Designing an antibody Fv against the copper chaperone CopZ

This site on CopZ, a copper chaperone from Lactococcus, mixes acidic side chains with small patches of exposed hydrocarbon. A binder has to cover the greasy parts without stripping water from a carboxylate and leaving it with no partner. Here the binder is an antibody Fv, and each variant is made from the best design so far and compared with it. All the structures and outcomes are a computational model's view of the interface, not laboratory measurements.

Target sequence: MEKEKFEIKGMTCDHCVMHVTSALENLEGVKSAKVSLKKNEALVKFDADITPVDQMVLAVKDAGYELVR

Starting design: VH: QVQLVQSGSEVKKPGASVKVSCKASGYDVRLSSASWVRQAPGQGLEWMGWIQFFNGKAKYGNNLQGRVTVTTDTSTATAYMEVRSLTSDDTAVYYCARLNGGFLKPPKDVWGQGTLVTVSS VL: DVVMTQSPLSLPVTLGQPASISCRSSQSLLKSNGGRRLNWFQQRPGQSPRRLIYKGSNRDSGVPDRFSGSGSGTTFTLKISRVEAEDVGIYYCMQREGLQFTFGQGTKVEIK

Predicted structure:
Amino acid sequence: MEKEKFEIKGMTCDHCVMHVTSALENLEGVKSAKVSLKKNEALVKFDADITPVDQMVLAVKDAGYELVR
Amino acid sequence: QVQLVQSGSEVKKPGASVKVSCKASGYDVRLSSASWVRQAPGQGLEWMGWIQFFNGKAKYGNNLQGRVTVTTDTSTATAYMEVRSLTSDDTAVYYCARLNGGFLKPPKDVWGQGTLVTVSS
Amino acid sequence: DVVMTQSPLSLPVTLGQPASISCRSSQSLLKSNGGRRLNWFQQRPGQSPRRLIYKGSNRDSGVPDRFSGSGSGTTFTLKISRVEAEDVGIYYCMQREGLQFTFGQGTKVEIK
């Protein structure tokens, strides 16, 4: 189980926080995603063997935002 | 539109294997997993495991460990579930389903039509 | 392992009357973000299941407003305010803890 911060680009409102949180937590290997609008980042607790970072990048992109690795 | 279509029913003898296919259409499977759920006649739903299309990683329920293998083919958007060493206790309808739940607004669940597997001598 | 216990297992109901189904988990289903990963499913006779309620109390789109979910922690309730003929079927609660899913035993709703 890894815990890592990622920069999230494109968040401009609290509604954006909800979308990014949902996109990440919908992935099977993500235990939690704490998303901060103020810091433009997400603190993600995840099992990298189940959900690699590339899948998180795809999920956040599909939601309309960008996760920087 | 969004659907999961399963292979047809099967009749098997004890000791045989069965492989059920589940073809997805109408959505991008790379962000999704396929769960397998079975239901013996007159019984409740029993979760068997899931597999995700992105990397083929799978997890299994505590029943059937060692006899069940799930796989995917992302190019055809198809998931597969195989049960080996069948007994009459494995007679059931086998469902595939997209059961991913997001925290705030999960996508709708999607279920296949079910595949009846009958194991009899 | 999380055990999900439903009651009653059989629920004969008169048309137009309310129905109430209980689901109890062996462990709290509250998550660190305050969410509850407790879902309710309906399986009509001869059909695949479908989700009615997610996260304890949220109706999926297309689910009639006569269905409602409530509860917290370890005890959850699905209510049907006025049972209709199309509500006949088996109702399941389901939880997710980590990478494991667990269904309750099911509650069969039928018209008496």

Numbering runs sequentially along each chain, and the antibody's residues are marked heavy or light. At the start, heavy Phe54 lies across target Pro52, Asp54, Gln55 and Leu58, with heavy Arg30 and Leu31 also against that leucine. Heavy Ser33, heavy Trp50 and light Arg96 gather around target Glu28, and heavy Lys57 pairs with target Asp49.

The first variant has histidine in place of light Asn33 and phenylalanine in place of light Arg96, and it is predicted to bind far worse. The asparagine only grazes target Glu25, whereas the arginine forms a salt bridge with target Glu28 and hydrogen-bonds to its backbone. Phenylalanine can do neither, which is the likelier cause, but the variant has no reliable modelled pose to check.

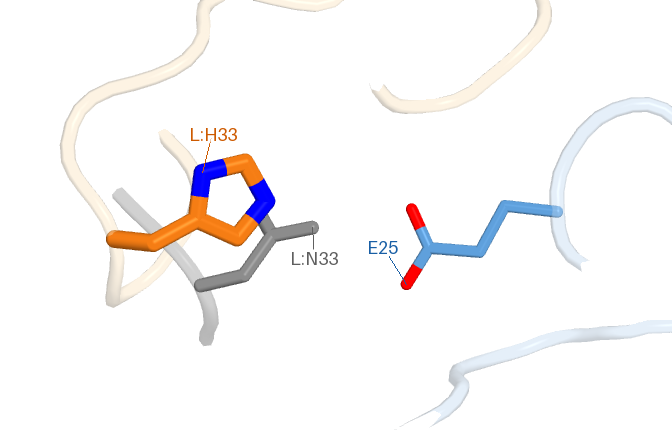
Histidine in place of light Asn33 near target Glu25, laid onto the earlier pose, with the old side chain gray, the new one orange and the target's residues blue. In every panel, a dashed line is a polar contact in that particular model; some don't hold up in repeat predictions, and the text doesn't count them.

With tryptophan in place of heavy Arg30 and valine in place of heavy Phe54, predicted binding is greatly reduced. Both original side chains rest on target Leu58, and the new contacts are unknown because the placement is again uncertain. Valine may be too short for the patch, tryptophan too bulky beside it, or both.

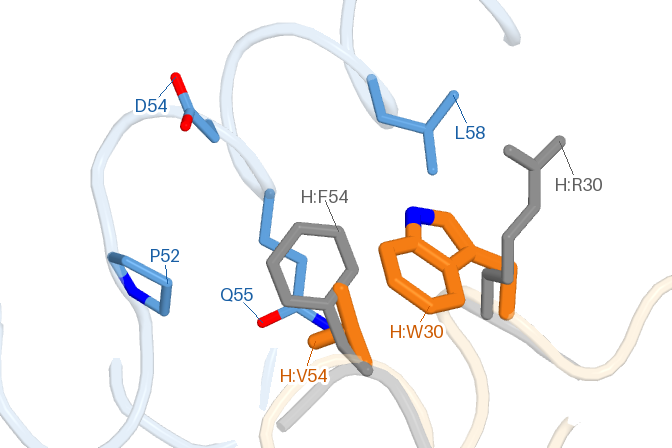
Valine at heavy 54 and tryptophan at heavy 30, laid onto the earlier pose, with target Pro52, Asp54, Gln55 and Leu58.

Asparagine in place of heavy Gln52, together with proline in place of heavy Gly101, is predicted to improve binding. The shorter amide gives up packing on target Ile50, keeps the hydrogen bond to its backbone and adds one to target Gln55. Proline rests on target Glu28, where glycine only brushed Glu25 and Asn26. The whole pose shifts too: heavy Arg30 gains a salt bridge with target Asp62, heavy Leu31 trades that aspartate for target Leu27, and heavy Trp50 hydrogen-bonds to target Glu28 instead of packing on it. The gain may come from this rearrangement as a whole, and both swaps are carried forward.

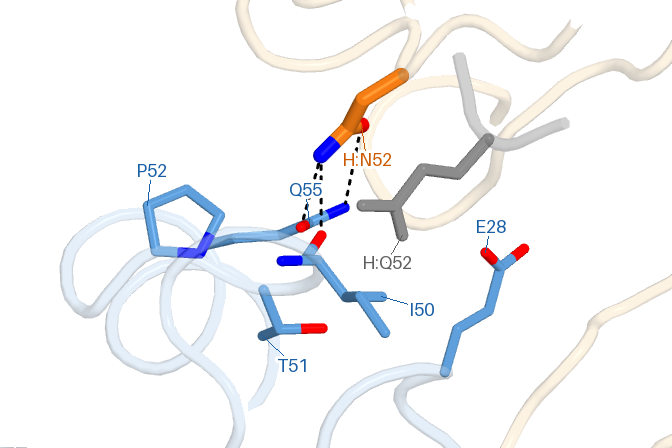
Asparagine in place of heavy Gln52, with target Glu28, Ile50, Pro52 and Gln55.

Histidine in place of the new heavy Asn52 and threonine in place of heavy Phe54 are predicted to impair binding severely. No dependable pose emerges. Plausibly histidine cannot reproduce the amide's hydrogen bonds to target Ile50 and Gln55, and threonine covers too little of the surface under the phenyl ring.

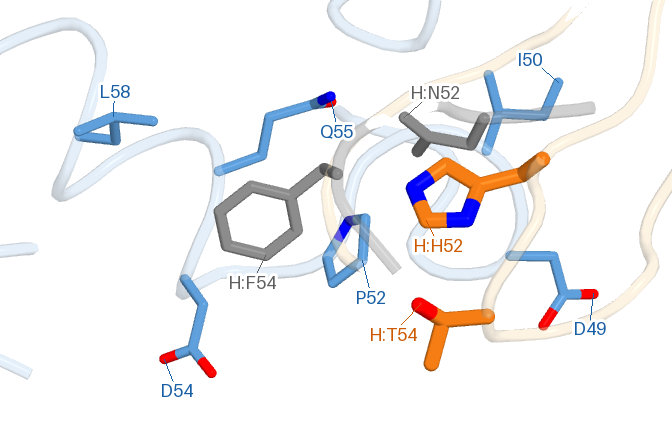
Histidine at heavy 52 and threonine at heavy 54, with target Ile50, Pro52, Gln55 and Leu58.

The next variant, with lysine in place of heavy Ser33 and leucine in place of heavy Phe54, is predicted to bind much worse. Lysine looks like a natural partner for target Glu28, yet it hardly touches it, and the hydrogen bonds from heavy Ser33 and Trp50 to that glutamate both disappear. Leucine keeps target Asp54 and Gln55 but loses Pro52 and Leu58, the hydrophobic part of the patch. Suitable charge or greasiness apparently needs a suitable shape as well.

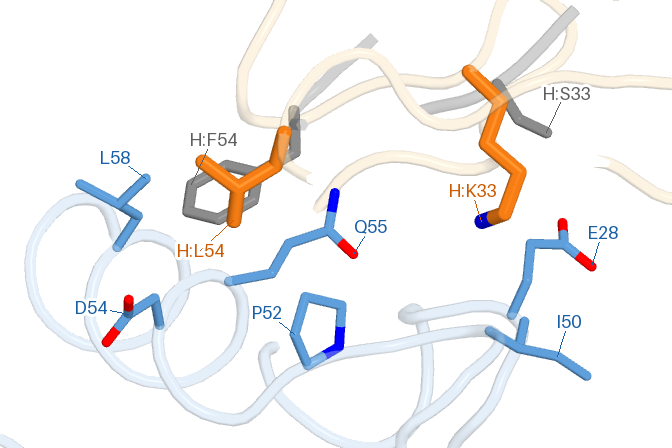
Lysine at heavy 33 and leucine at heavy 54, with target Glu28, Ile50, Pro52 and Leu58.

Glutamate in place of heavy Asp28 and leucine in place of heavy Gly102 leave predicted binding about unchanged. The aspartate sits near the like charge of target Asp62, while glutamate makes no lasting contact. Leucine adds packing on target Glu28, but the salbridge partner of target Asp62, heavy Arg30, lets go of it. Gains and losses may cancel, and neither swap is kept.

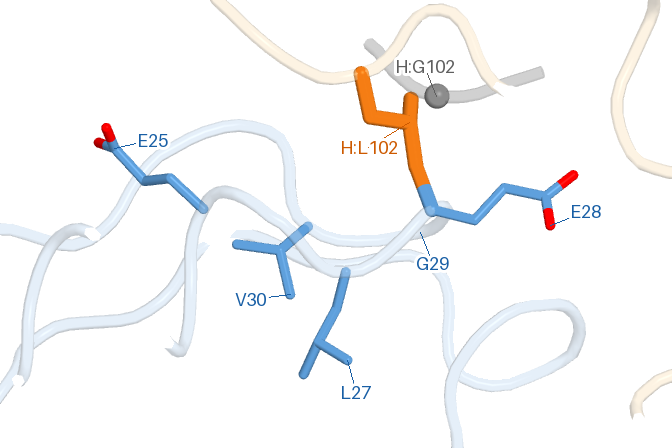
Leucine in place of heavy Gly102, with target Glu25, Leu27 and Glu28.

With arginine in place of heavy Asn100 and tyrosine in place of heavy Phe103, the design is predicted to bind about as well as before. Arginine keeps the packing on target Glu28 and adds a salt bridge to it, plus a hydrogen bond to the backbone of target Asn26. Tyrosine holds target Val30 and Lys31 but loses Met1 and Gly29, which perhaps offsets the new polar contacts. The pair is dropped.

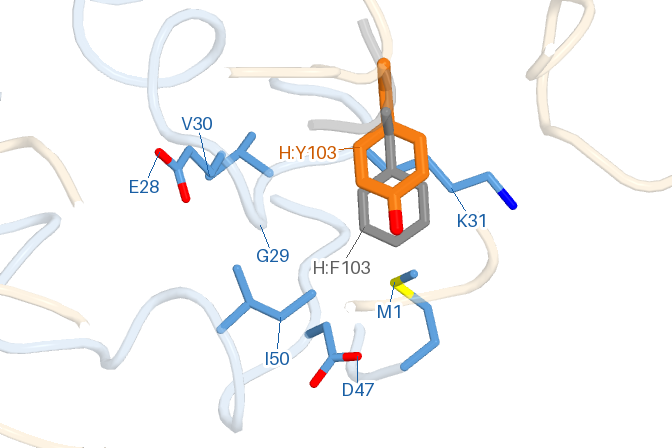
Tyrosine in place of heavy Phe103, with target Met1, Gly29, Val30 and Lys31.

Lysine in place of heavy Ser32 and arginine in place of heavy Lys57 make little difference to predicted binding. Heavy position 32 only skims target Gln55 either way. Arginine adds packing and a backbone hydrogen bond at target Asp49, but the original lysine already supplies the salt bridge, which may be most of what that spot offers. The best design so far stands.

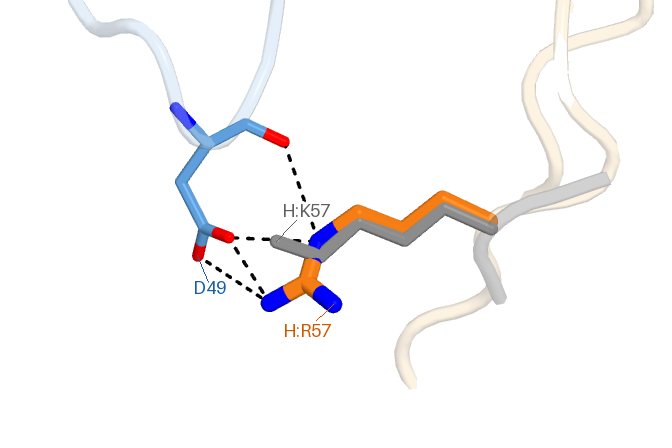
Arginine in place of heavy Lys57, with target Asp49.

Next come isoleucine in place of heavy Leu99 and aspartate in place of light Lys31, and predicted binding is improved. Neither position touches the target steadily, before or after, so any explanation is indirect. Light Ser32 gains a hydrogen bond to target Lys31, and heavy Trp50 regains packing on target Glu28 as heavy Pro101 loses it. Reversing the charge may make this light-chain loop a better neighbor for the target's lysine, though the isoleucine could matter too. Both swaps stay.

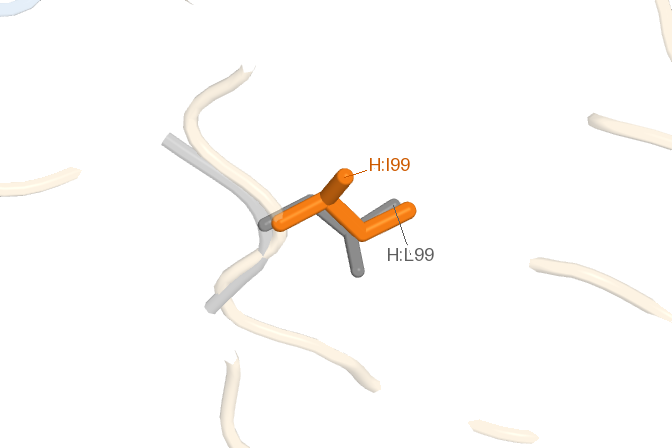
Isoleucine in place of heavy Leu99, with no target residue close enough to draw.

Serine in place of heavy Arg30 and threonine in place of heavy Asn55 reduce predicted binding sharply. The backbone hydrogen bond from heavy position 30 to target Gln55 survives, but serine has neither the length to lie on target Leu58 nor the charge to pair with Asp62. Threonine settles on target Pro52 while heavy Phe54 loses it, so the new contact may simply displace a better one.

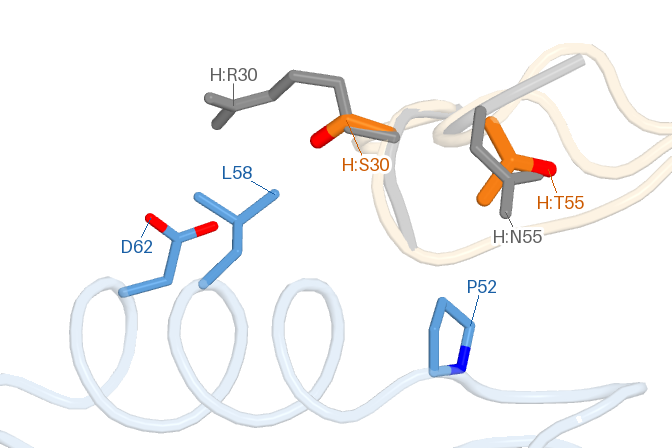
Serine at heavy 30 and threonine at heavy 55, with target Pro52, Leu58 and Asp62.

For phenylalanine in place of heavy Leu31 and aspartate in place of heavy Ser32, predicted binding is essentially unchanged. The ring keeps leucine's contacts with target Leu27, Leu58 and Ala59 and also reaches Asp62, while the aspartate brings a negative charge near target Glu28. A small repulsion could be masking a small gain. Neither is adopted.

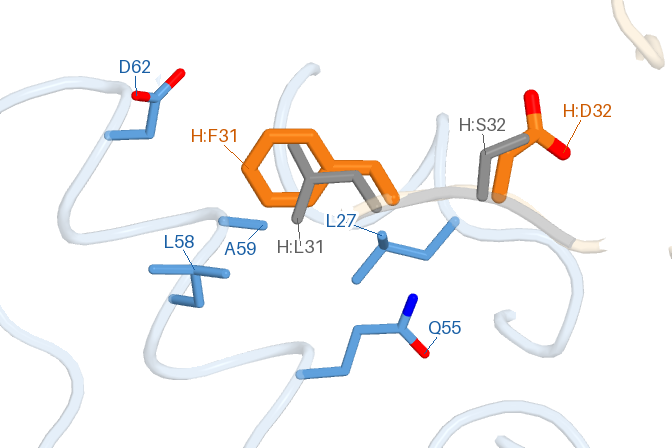
Phenylalanine at heavy 31 and aspartate at heavy 32, with target Leu27, Leu58, Ala59 and Asp62.

A variant with glycine in place of heavy Leu104 and proline in place of light Leu99 is predicted to bind about the same, and is set aside. Proline rests on target Ile50 as leucine does. Glycine gives up the packing on target Glu25 and Lys31, which suggests that this contact contributes little.

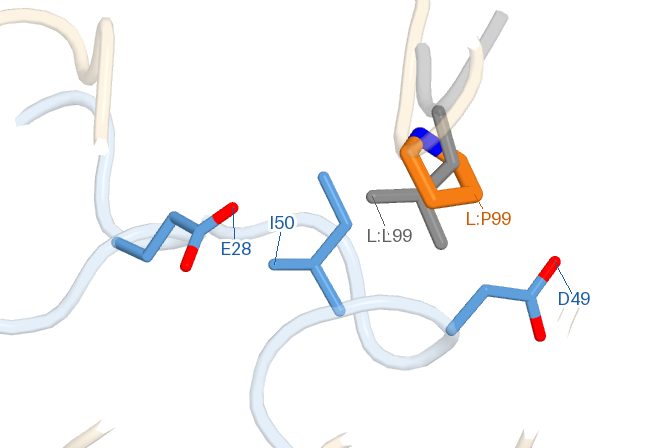
Proline in place of light Leu99, with target Glu28, Asp49 and Ile50.

With arginine in place of heavy Lys105 and aspartate in place of light Asn33, the Fv is predicted to bind better and becomes the best design so far. The contacts explain little: heavy position 105 has no stable contact with either side chain, and light position 33 still only grazes target Lys31. Elsewhere, light Arg96 gains packing on target Ile50. Longer-range attraction between the new aspartate and the target's lysine is one possibility.

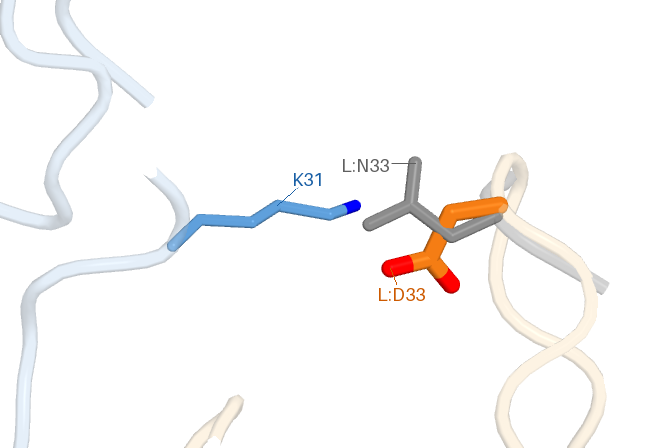
Aspartate in place of light Asn33, with target Lys31.

Asparagine in place of heavy Phe54 and methionine in place of light Leu99 are predicted to impair binding greatly. Of the ring's patch, asparagine retains only target Gln55. Methionine keeps target Ile50 but loses Asp49, and light Arg96 loses both its packing and its salt bridge with target Glu28, so damage in either region could be responsible.

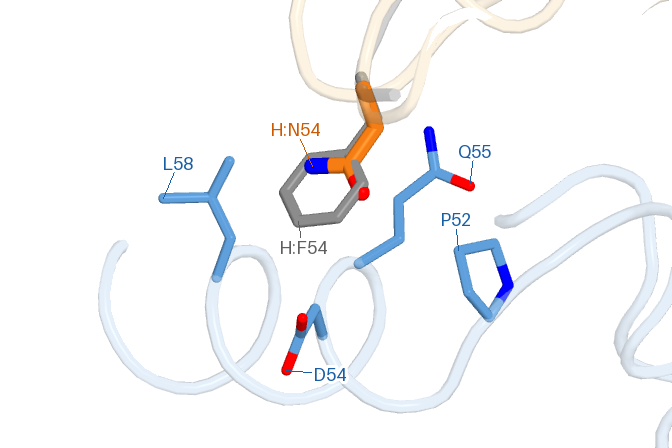
Asparagine in place of heavy Phe54, with target Pro52, Asp54, Gln55 and Leu58.

Glutamine in place of heavy Phe54 and histidine in place of heavy Leu104 give a variant predicted to bind far worse. Histidine preserves the packing on target Glu25 and Lys31 and adds a hydrogen bond to the lysine's backbone. Glutamine loses target Pro52 and Leu58, just as leucine does at this position, making it the more probable cause.

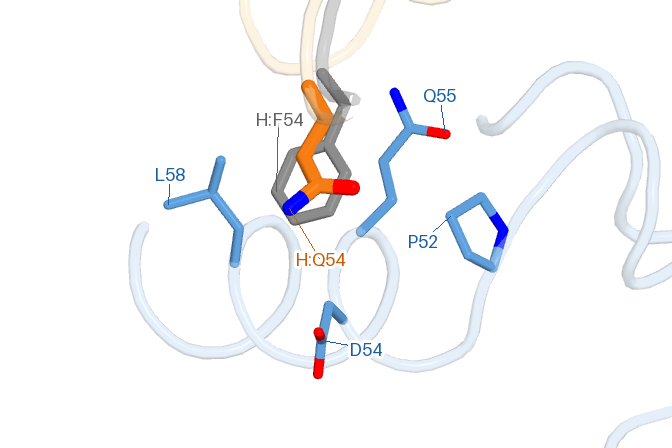
Glutamine in place of heavy Phe54, with target Pro52, Asp54, Gln55 and Leu58.

The best design overall carries heavy Asn52, Ile99, Pro101 and Arg105 with light Asp31 and Asp33. It is predicted to bind far better than the start, and its interface is modelled with confidence.

Final design: VH: QVQLVQSGSEVKKPGASVKVSCKASGYDVRLSSASWVRQAPGQGLEWMGWINFFNGKAKYGNNLQGRVTVTTDTSTATAYMEVRSLTSDDTAVYYCARINPGFLRPPKDVWGQGTLVTVSS VL: DVVMTQSPLSLPVTLGQPASISCRSSQSLLDSDGGRRLNWFQQRPGQSPRRLIYKGSNRDSGVPDRFSGSGSGTTFTLKISRVEAEDVGIYYCMQREGLQFTFGQGTKVEIK

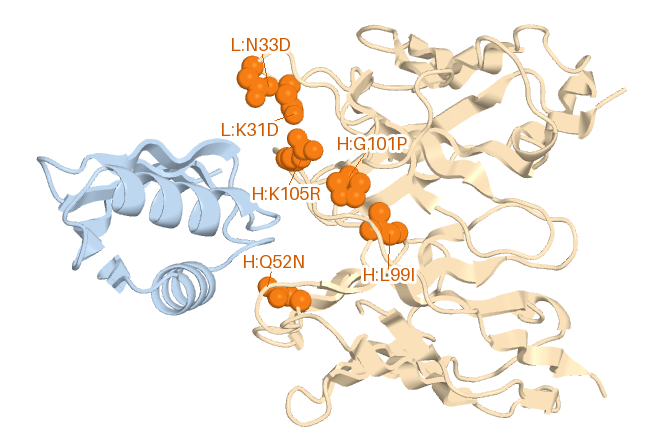
The whole final complex, with the target pale blue, the binder pale orange and the side chains that differ from the start as orange spheres.

The predictions favor an aromatic ring at heavy 54 that spans target Pro52 to Leu58. Every variant with a smaller or more polar residue there is predicted to bind far worse, although each carries a second swap. Beside the ring, they favor arginine at heavy 30 for target Leu58 and Asp62, a hydrophobic side chain at heavy 31, and a short amide at heavy 52, which arrives together with proline at heavy 101.

Around target Glu28, the favored arrangement is a small hydrogen-bond donor at heavy 33, tryptophan at heavy 50 and arginine at light 96. Either lysine or arginine at heavy 57 seems to suit target Asp49, and acidic residues at light 31 and 33 appear to suit target Lys31. The things to avoid are shrinking heavy 54 or 30 and disturbing the partners of target Glu28. Extra bulk or positive charge elsewhere often adds contacts without improving predicted binding.